Researcher: The target is a DUF3617 family protein from Methylobacteriaceae: MLSSHGYSATITSLTGADTNSASMTGRVTREDAKEECERNSSNGEGLKPKALRACVEGTMKVEVGKSYGATADCAARSINASFGGRFMVQSDGAGSVRILDSKRQDLGGSTASGAPSIEDQFGKLCPATFERLKRKRT

The starting antibody Fv, numbered sequentially along each chain, is: VH: QVQLQESGPGLVKPSETLSLTCAVSGYEDSGNLIFGWIRQPPGKGLEWIGSIRQSGSTYYNPSLKSRVTISVDTSKNQFSLKLSSVTAADTAVYYCAGFYLFSPLPYNWGQGTLVTVSS VL: QSVLTQPPSVSAAPGQKVTISCSGSSSNYVNAPVSWYQQLPGTAPKRLIYDNNKRPSGIPDRFSGSKSGTSATLGITGLQTGDEADYYCGTFDVRFGTVFGGGTKLEIK

Modeller: The structures and binding effects, however plausible, are computed rather than measured.

Researcher: Heavy Asn32 touches target Glu36 and Cys37 and hydrogen-bonds to Asn40 and Thr59, while heavy Pro104 rests on target His5. Is binding worse or better with heavy Asn32 to Tyr plus Pro104 to Gln?

Modeller: Worse, as predicted. The antibody shifts, and heavy Tyr32 finds no lasting partner, though heavy Gln104 still meets target His5. Losing asparagine's hydrogen bonds may matter, but the two changes cannot be separated.

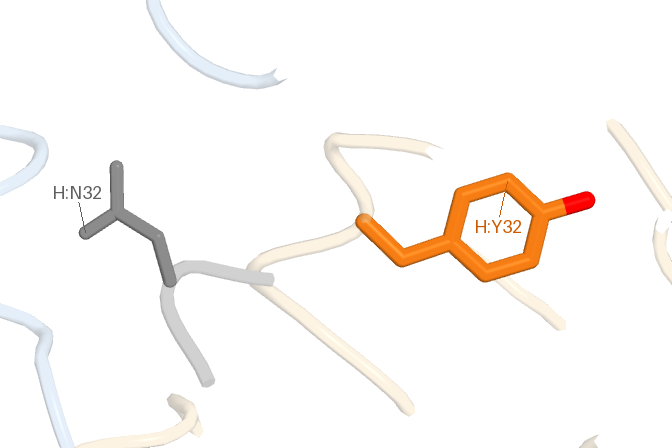
Heavy Asn32 to Tyr, with the old binder overlaid on the new pose; old side chains are gray, new ones orange, and target residues, when close enough to draw, blue. In every panel, a dashed line is a polar contact in that particular model; the description keeps to bonds found in a majority of the models.

Researcher: Heavy Phe102 lies among target Met1, Leu2, Ser3, Tyr7, Ser8, Ala9 and Tyr68. Where does Phe102 to Leu land relative to the best design so far?

Modeller: Far below it in predicted binding. No reliable pose emerges, so I can only infer that leucine poorly replaces the broad aromatic ring.

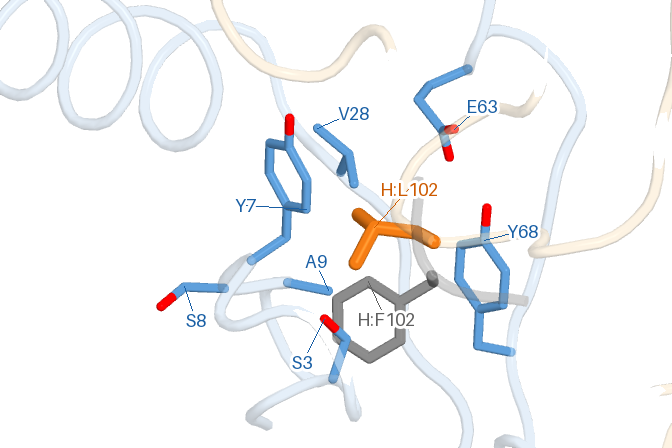
Heavy Phe102 to Leu, overlaid on the earlier pose near target Ser3, Tyr7 and Tyr68.

Researcher: Light Asn31 touches target Asn80 and hydrogen-bonds to its backbone. How should Asn31 to Leu rank?

Modeller: About level in the predictions, so it is not kept. Leucine loses that bond and only grazes target Gly84, but new packing of light Ala32 against target Phe83 may compensate.

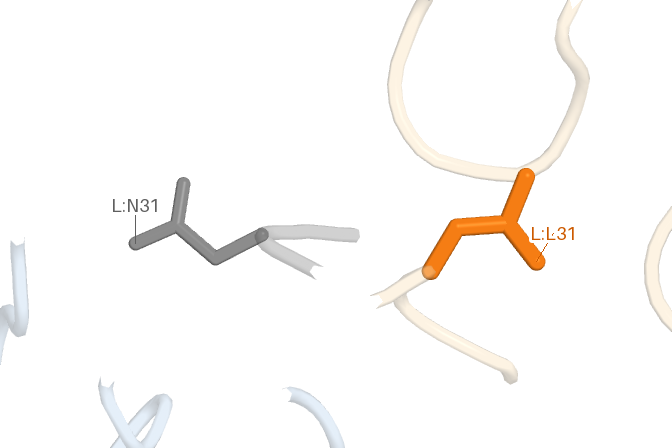
Light Asn31 to Leu, with the old binder overlaid on the new pose.

Researcher: Back at heavy Phe102, between the target's first residues and Tyr68, is binding worse or better with Phe102 to Val?

Modeller: Predicted to be worse. Valine keeps only target Ser3 and Tyr68, probably lacking the ring's reach. Size alone cannot explain why the larger leucine fares worse still.

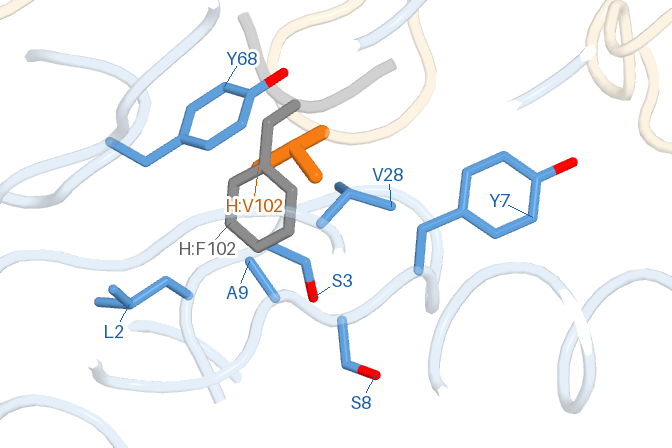
Heavy Phe102 to Val, near target Ser3, Tyr7 and Tyr68.

Researcher: Heavy Tyr100 leans against target Val62 and Lys66. Where does Tyr100 to His land?

Modeller: Above the start in predicted binding, making it the best design so far. Histidine keeps only target Val62, and the antibody shifts. Heavy Glu28 and Asp29 gain salt bridges to target Lys48 and Lys50 respectively, while heavy Arg53 loses its bridge to target Glu36. The smaller ring may permit a better overall fit.

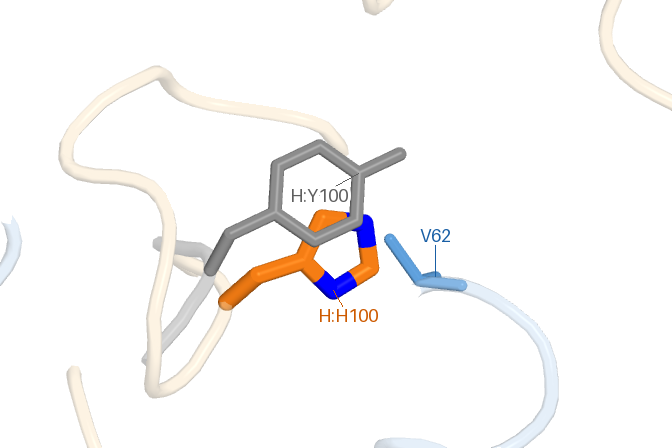
Heavy Tyr100 to His beside target Val62, with the old binder overlaid on the new pose.

Researcher: Heavy Ser103 has no persistent target contact, and light Gly97 just brushes target Ala112. How should heavy Ser103 to Phe with light Gly97 to Leu rank against the best design so far?

Modeller: Far below it, by prediction. Heavy Phe103 reaches target Val62, Glu63 and Lys66, while light Leu97 makes no lasting contact. Heavy Trp48 loses target Ala112, and light Asn31 loses its bond to target Ala81. Bulk at either position may unsettle neighboring contacts.

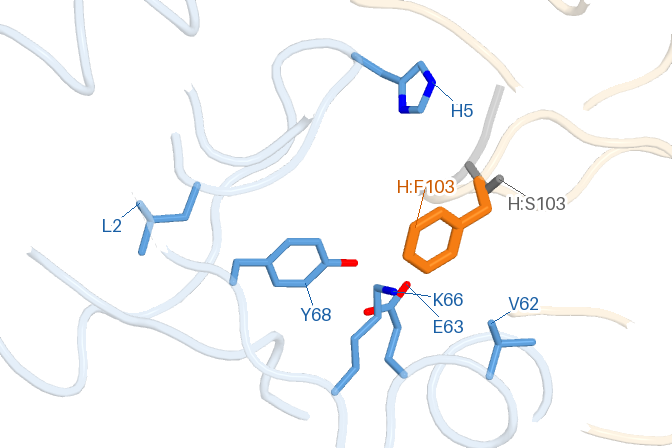
Heavy Ser103 to Phe, near target Val62, Glu63 and Lys66.

Researcher: Heavy Tyr59 sits against target His5. Is binding worse or better with Tyr59 to Arg?

Modeller: Worse in the model. Arginine keeps that packing and hydrogen-bonds to target His5 and the Ala112 backbone, but contacts elsewhere disappear, including heavy Glu28's bridge to target Lys48. The new bonds apparently do not repay those losses.

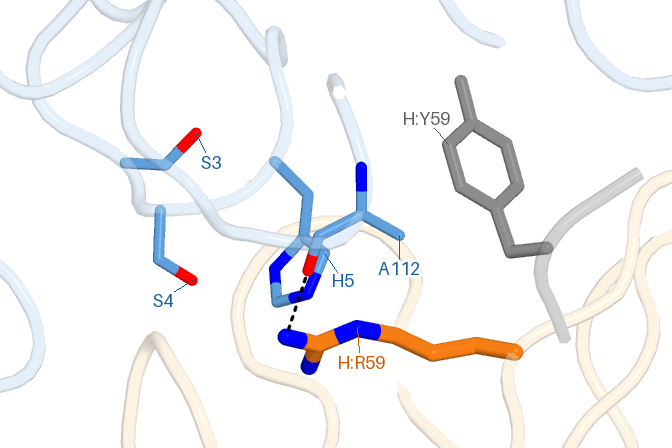
Heavy Tyr59 to Arg, near target His5 and Ala112.

Researcher: Heavy Phe102 now contacts target Val28, Ala33, Glu36, Thr59 and Glu63. Light Arg95 forms a salt bridge with target Asp101 and touches Leu107. Where does heavy Phe102 to Tyr with light Arg95 to Lys land?

Modeller: Far lower in predicted binding, with no dependable pose. Burying tyrosine's hydroxyl could be costly, or lysine could lack arginine's reach, but neither change is isolated.

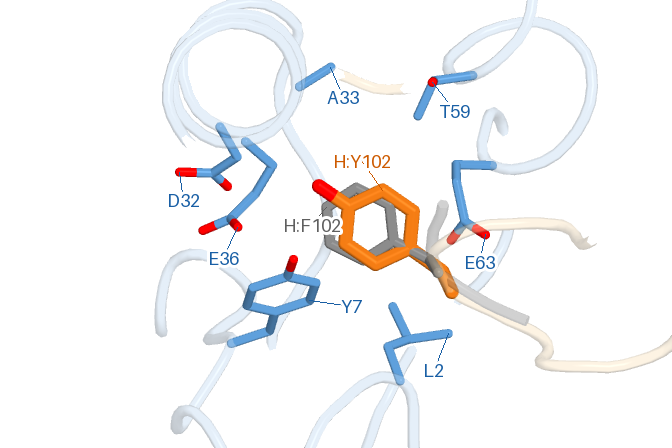
Heavy Phe102 to Tyr, overlaid on the earlier pose near target Ala33, Glu36, Thr59 and Glu63.

Researcher: Heavy Leu33 nestles among target Cys37, Asn40, Ser41, Leu47 and Cys55. How should Leu33 to Gln rank?

Modeller: Far below the best design so far, as computed. The candidate cannot be placed with confidence. A polar amide probably suits the greasy patch of cysteines and leucine poorly.

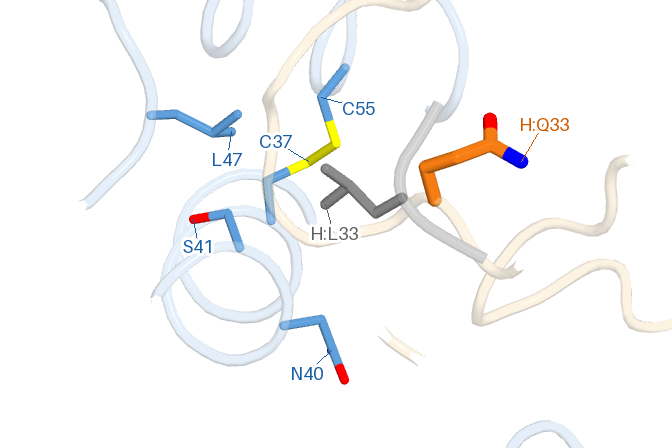
Heavy Leu33 to Gln, overlaid on the earlier pose near target Cys37, Leu47 and Cys55.

Researcher: Light Val30 only skims target Gly85. Is binding worse or better with Val30 to Glu?

Modeller: Predicted to be better, and the change is carried forward. Glutamate forms a salt bridge with target Arg86, and its backbone hydrogen-bonds to that of target Gly84. Pairing charges at an underused position likely outweighs the lost bridge between heavy Asp29 and target Lys50.

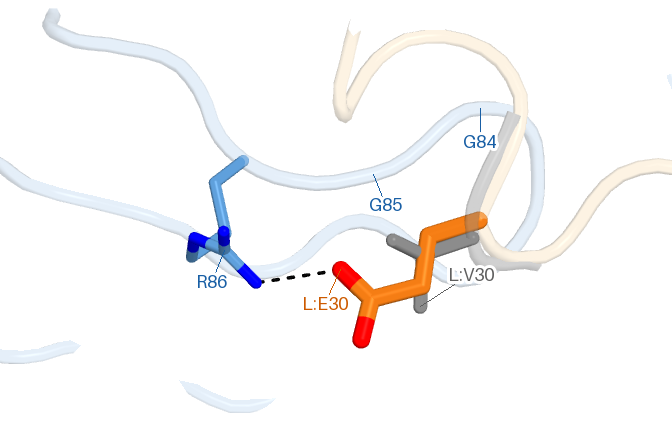
Light Val30 to Glu, near target Gly84, Gly85 and Arg86.

Researcher: Heavy Ser55 touches target Asn40, and their backbones hydrogen-bond. Light Val94 contacts target Phe87 and Leu107 and shares a backbone bond with Gly114. Where does heavy Ser55 to Asn with light Val94 to Ala land?

Modeller: Above the best design so far in predicted binding, so both stay. The backbone bonds persist, and heavy Asn55 adds a hydrogen bond to the target's Arg39 backbone. Light Ala94 gives up target Leu107, but its backbone bonds to target Ser113. Longer polar reach and a closer approach may each help, though neither change can take the credit alone.

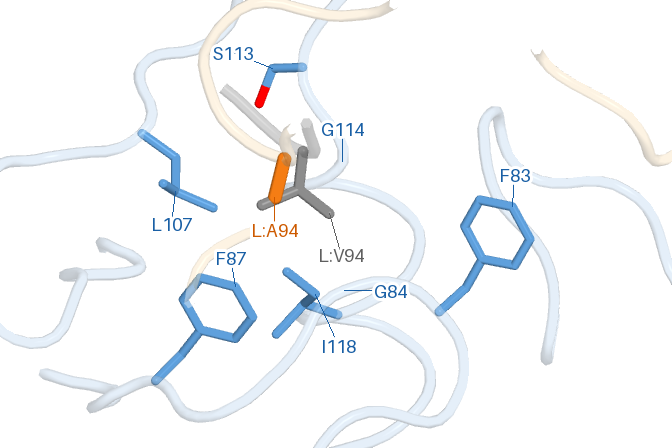
Light Val94 to Ala, near target Phe87, Leu107, Ser113 and Gly114.

Researcher: Heavy Tyr60 makes glancing contact with target Thr111 and Ala112. How should Tyr60 to Gln rank?

Modeller: About level by prediction, and tyrosine stays. Glutamine merely brushes target Ala112, suggesting a peripheral position. The like charges of heavy Arg53 and target Arg39 move apart without evident benefit.

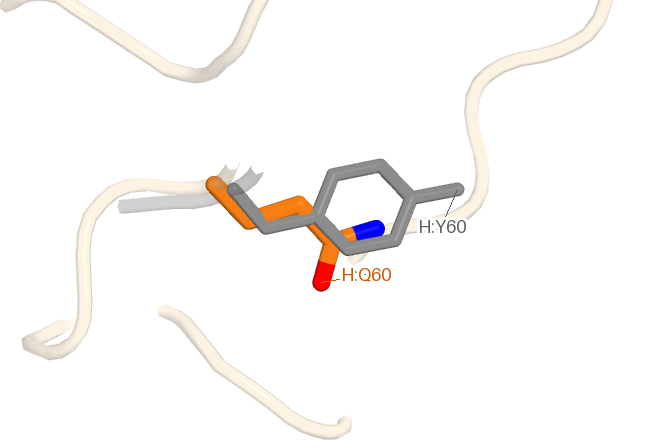
Heavy Tyr60 to Gln, with no target residue near enough to draw.

Researcher: Light Asn31 now hydrogen-bonds to target Asn80 and the backbones of Ala81 and Gly84. In this setting, is binding worse or better with Asn31 to Leu?

Modeller: Neither; predicted binding is about unchanged, so asparagine remains. Leucine loses those bonds and hardly reaches target Phe83, which light Ala32 again contacts. The contacts do not really explain why the loss costs so little.

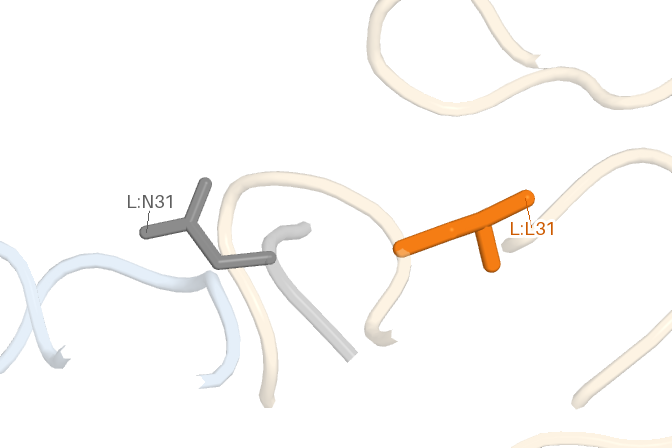
Light Asn31 to Leu, with the old binder superimposed on the new pose.

Researcher: Heavy Leu101 fits against target Tyr7, Glu36, Cys37 and Asn40. Where does Leu101 to Tyr land?

Modeller: Far below the best design so far in the predictions. Tyrosine keeps target Tyr7 and Glu36 but loses Cys37 and Asn40, and heavy Leu33 and Gln54 lose target Ser41. The larger ring probably disrupts a snug fit.

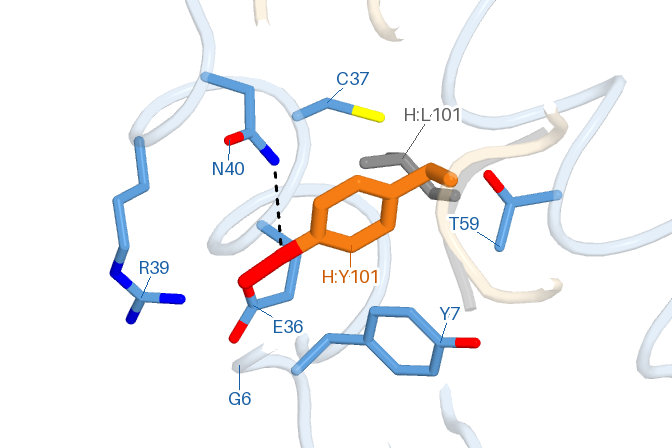
Heavy Leu101 to Tyr, near target Tyr7, Glu36, Cys37 and Asn40.

Researcher: Which design is best overall?

Modeller: The one combining heavy Tyr100 to His and Ser55 to Asn with light Val30 to Glu and Val94 to Ala. It is predicted to bind far better than the start, with a confidently modelled interface: VH: QVQLQESGPGLVKPSETLSLTCAVSGYEDSGNLIFGWIRQPPGKGLEWIGSIRQNGSTYYNPSLKSRVTISVDTSKNQFSLKLSSVTAADTAVYYCAGFHLFSPLPYNWGQGTLVTVSS VL: QSVLTQPPSVSAAPGQKVTISCSGSSSNYENAPVSWYQQLPGTAPKRLIYDNNKRPSGIPDRFSGSKSGTSATLGITGLQTGDEADYYCGTFDARFGTVFGGGTKLEIK

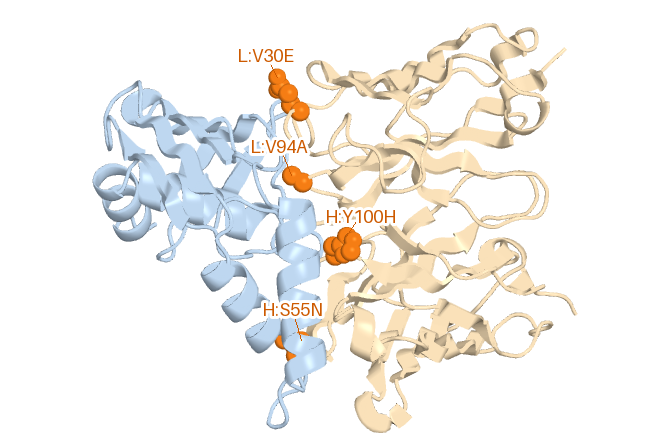
The whole final complex, with the target pale blue, the binder pale orange and side chains that differ from the start as orange spheres.

Researcher: What does this target want from a binder?

Modeller: The predictions favor closely fitting hydrophobic side chains on the heavy chain: Leu33 against target Cys37, Leu47 and Cys55, Leu101 between target Tyr7 and the helix bearing Glu36, and Phe102 by target Val28 and Thr59. They prefer histidine to tyrosine at heavy 100, and tyrosine to arginine at heavy 59.

Around that core, they favor acids facing target bases, as with light Glu30 at target Arg86 and heavy Glu28 at target Lys48. Heavy Asn55 and the small light Ala94 are favored as a pair, both bonding to the target's backbone. Heavy 60 tolerates glutamine, and light 31 leucine.

They argue against a polar amide at heavy 33, smaller aliphatic residues at heavy 102 and a bulky ring at heavy 101. Also disfavored, though judged only in pairs, are heavy Tyr32 with heavy Gln104, heavy Phe103 with light Leu97, and heavy Tyr102 with light Lys95.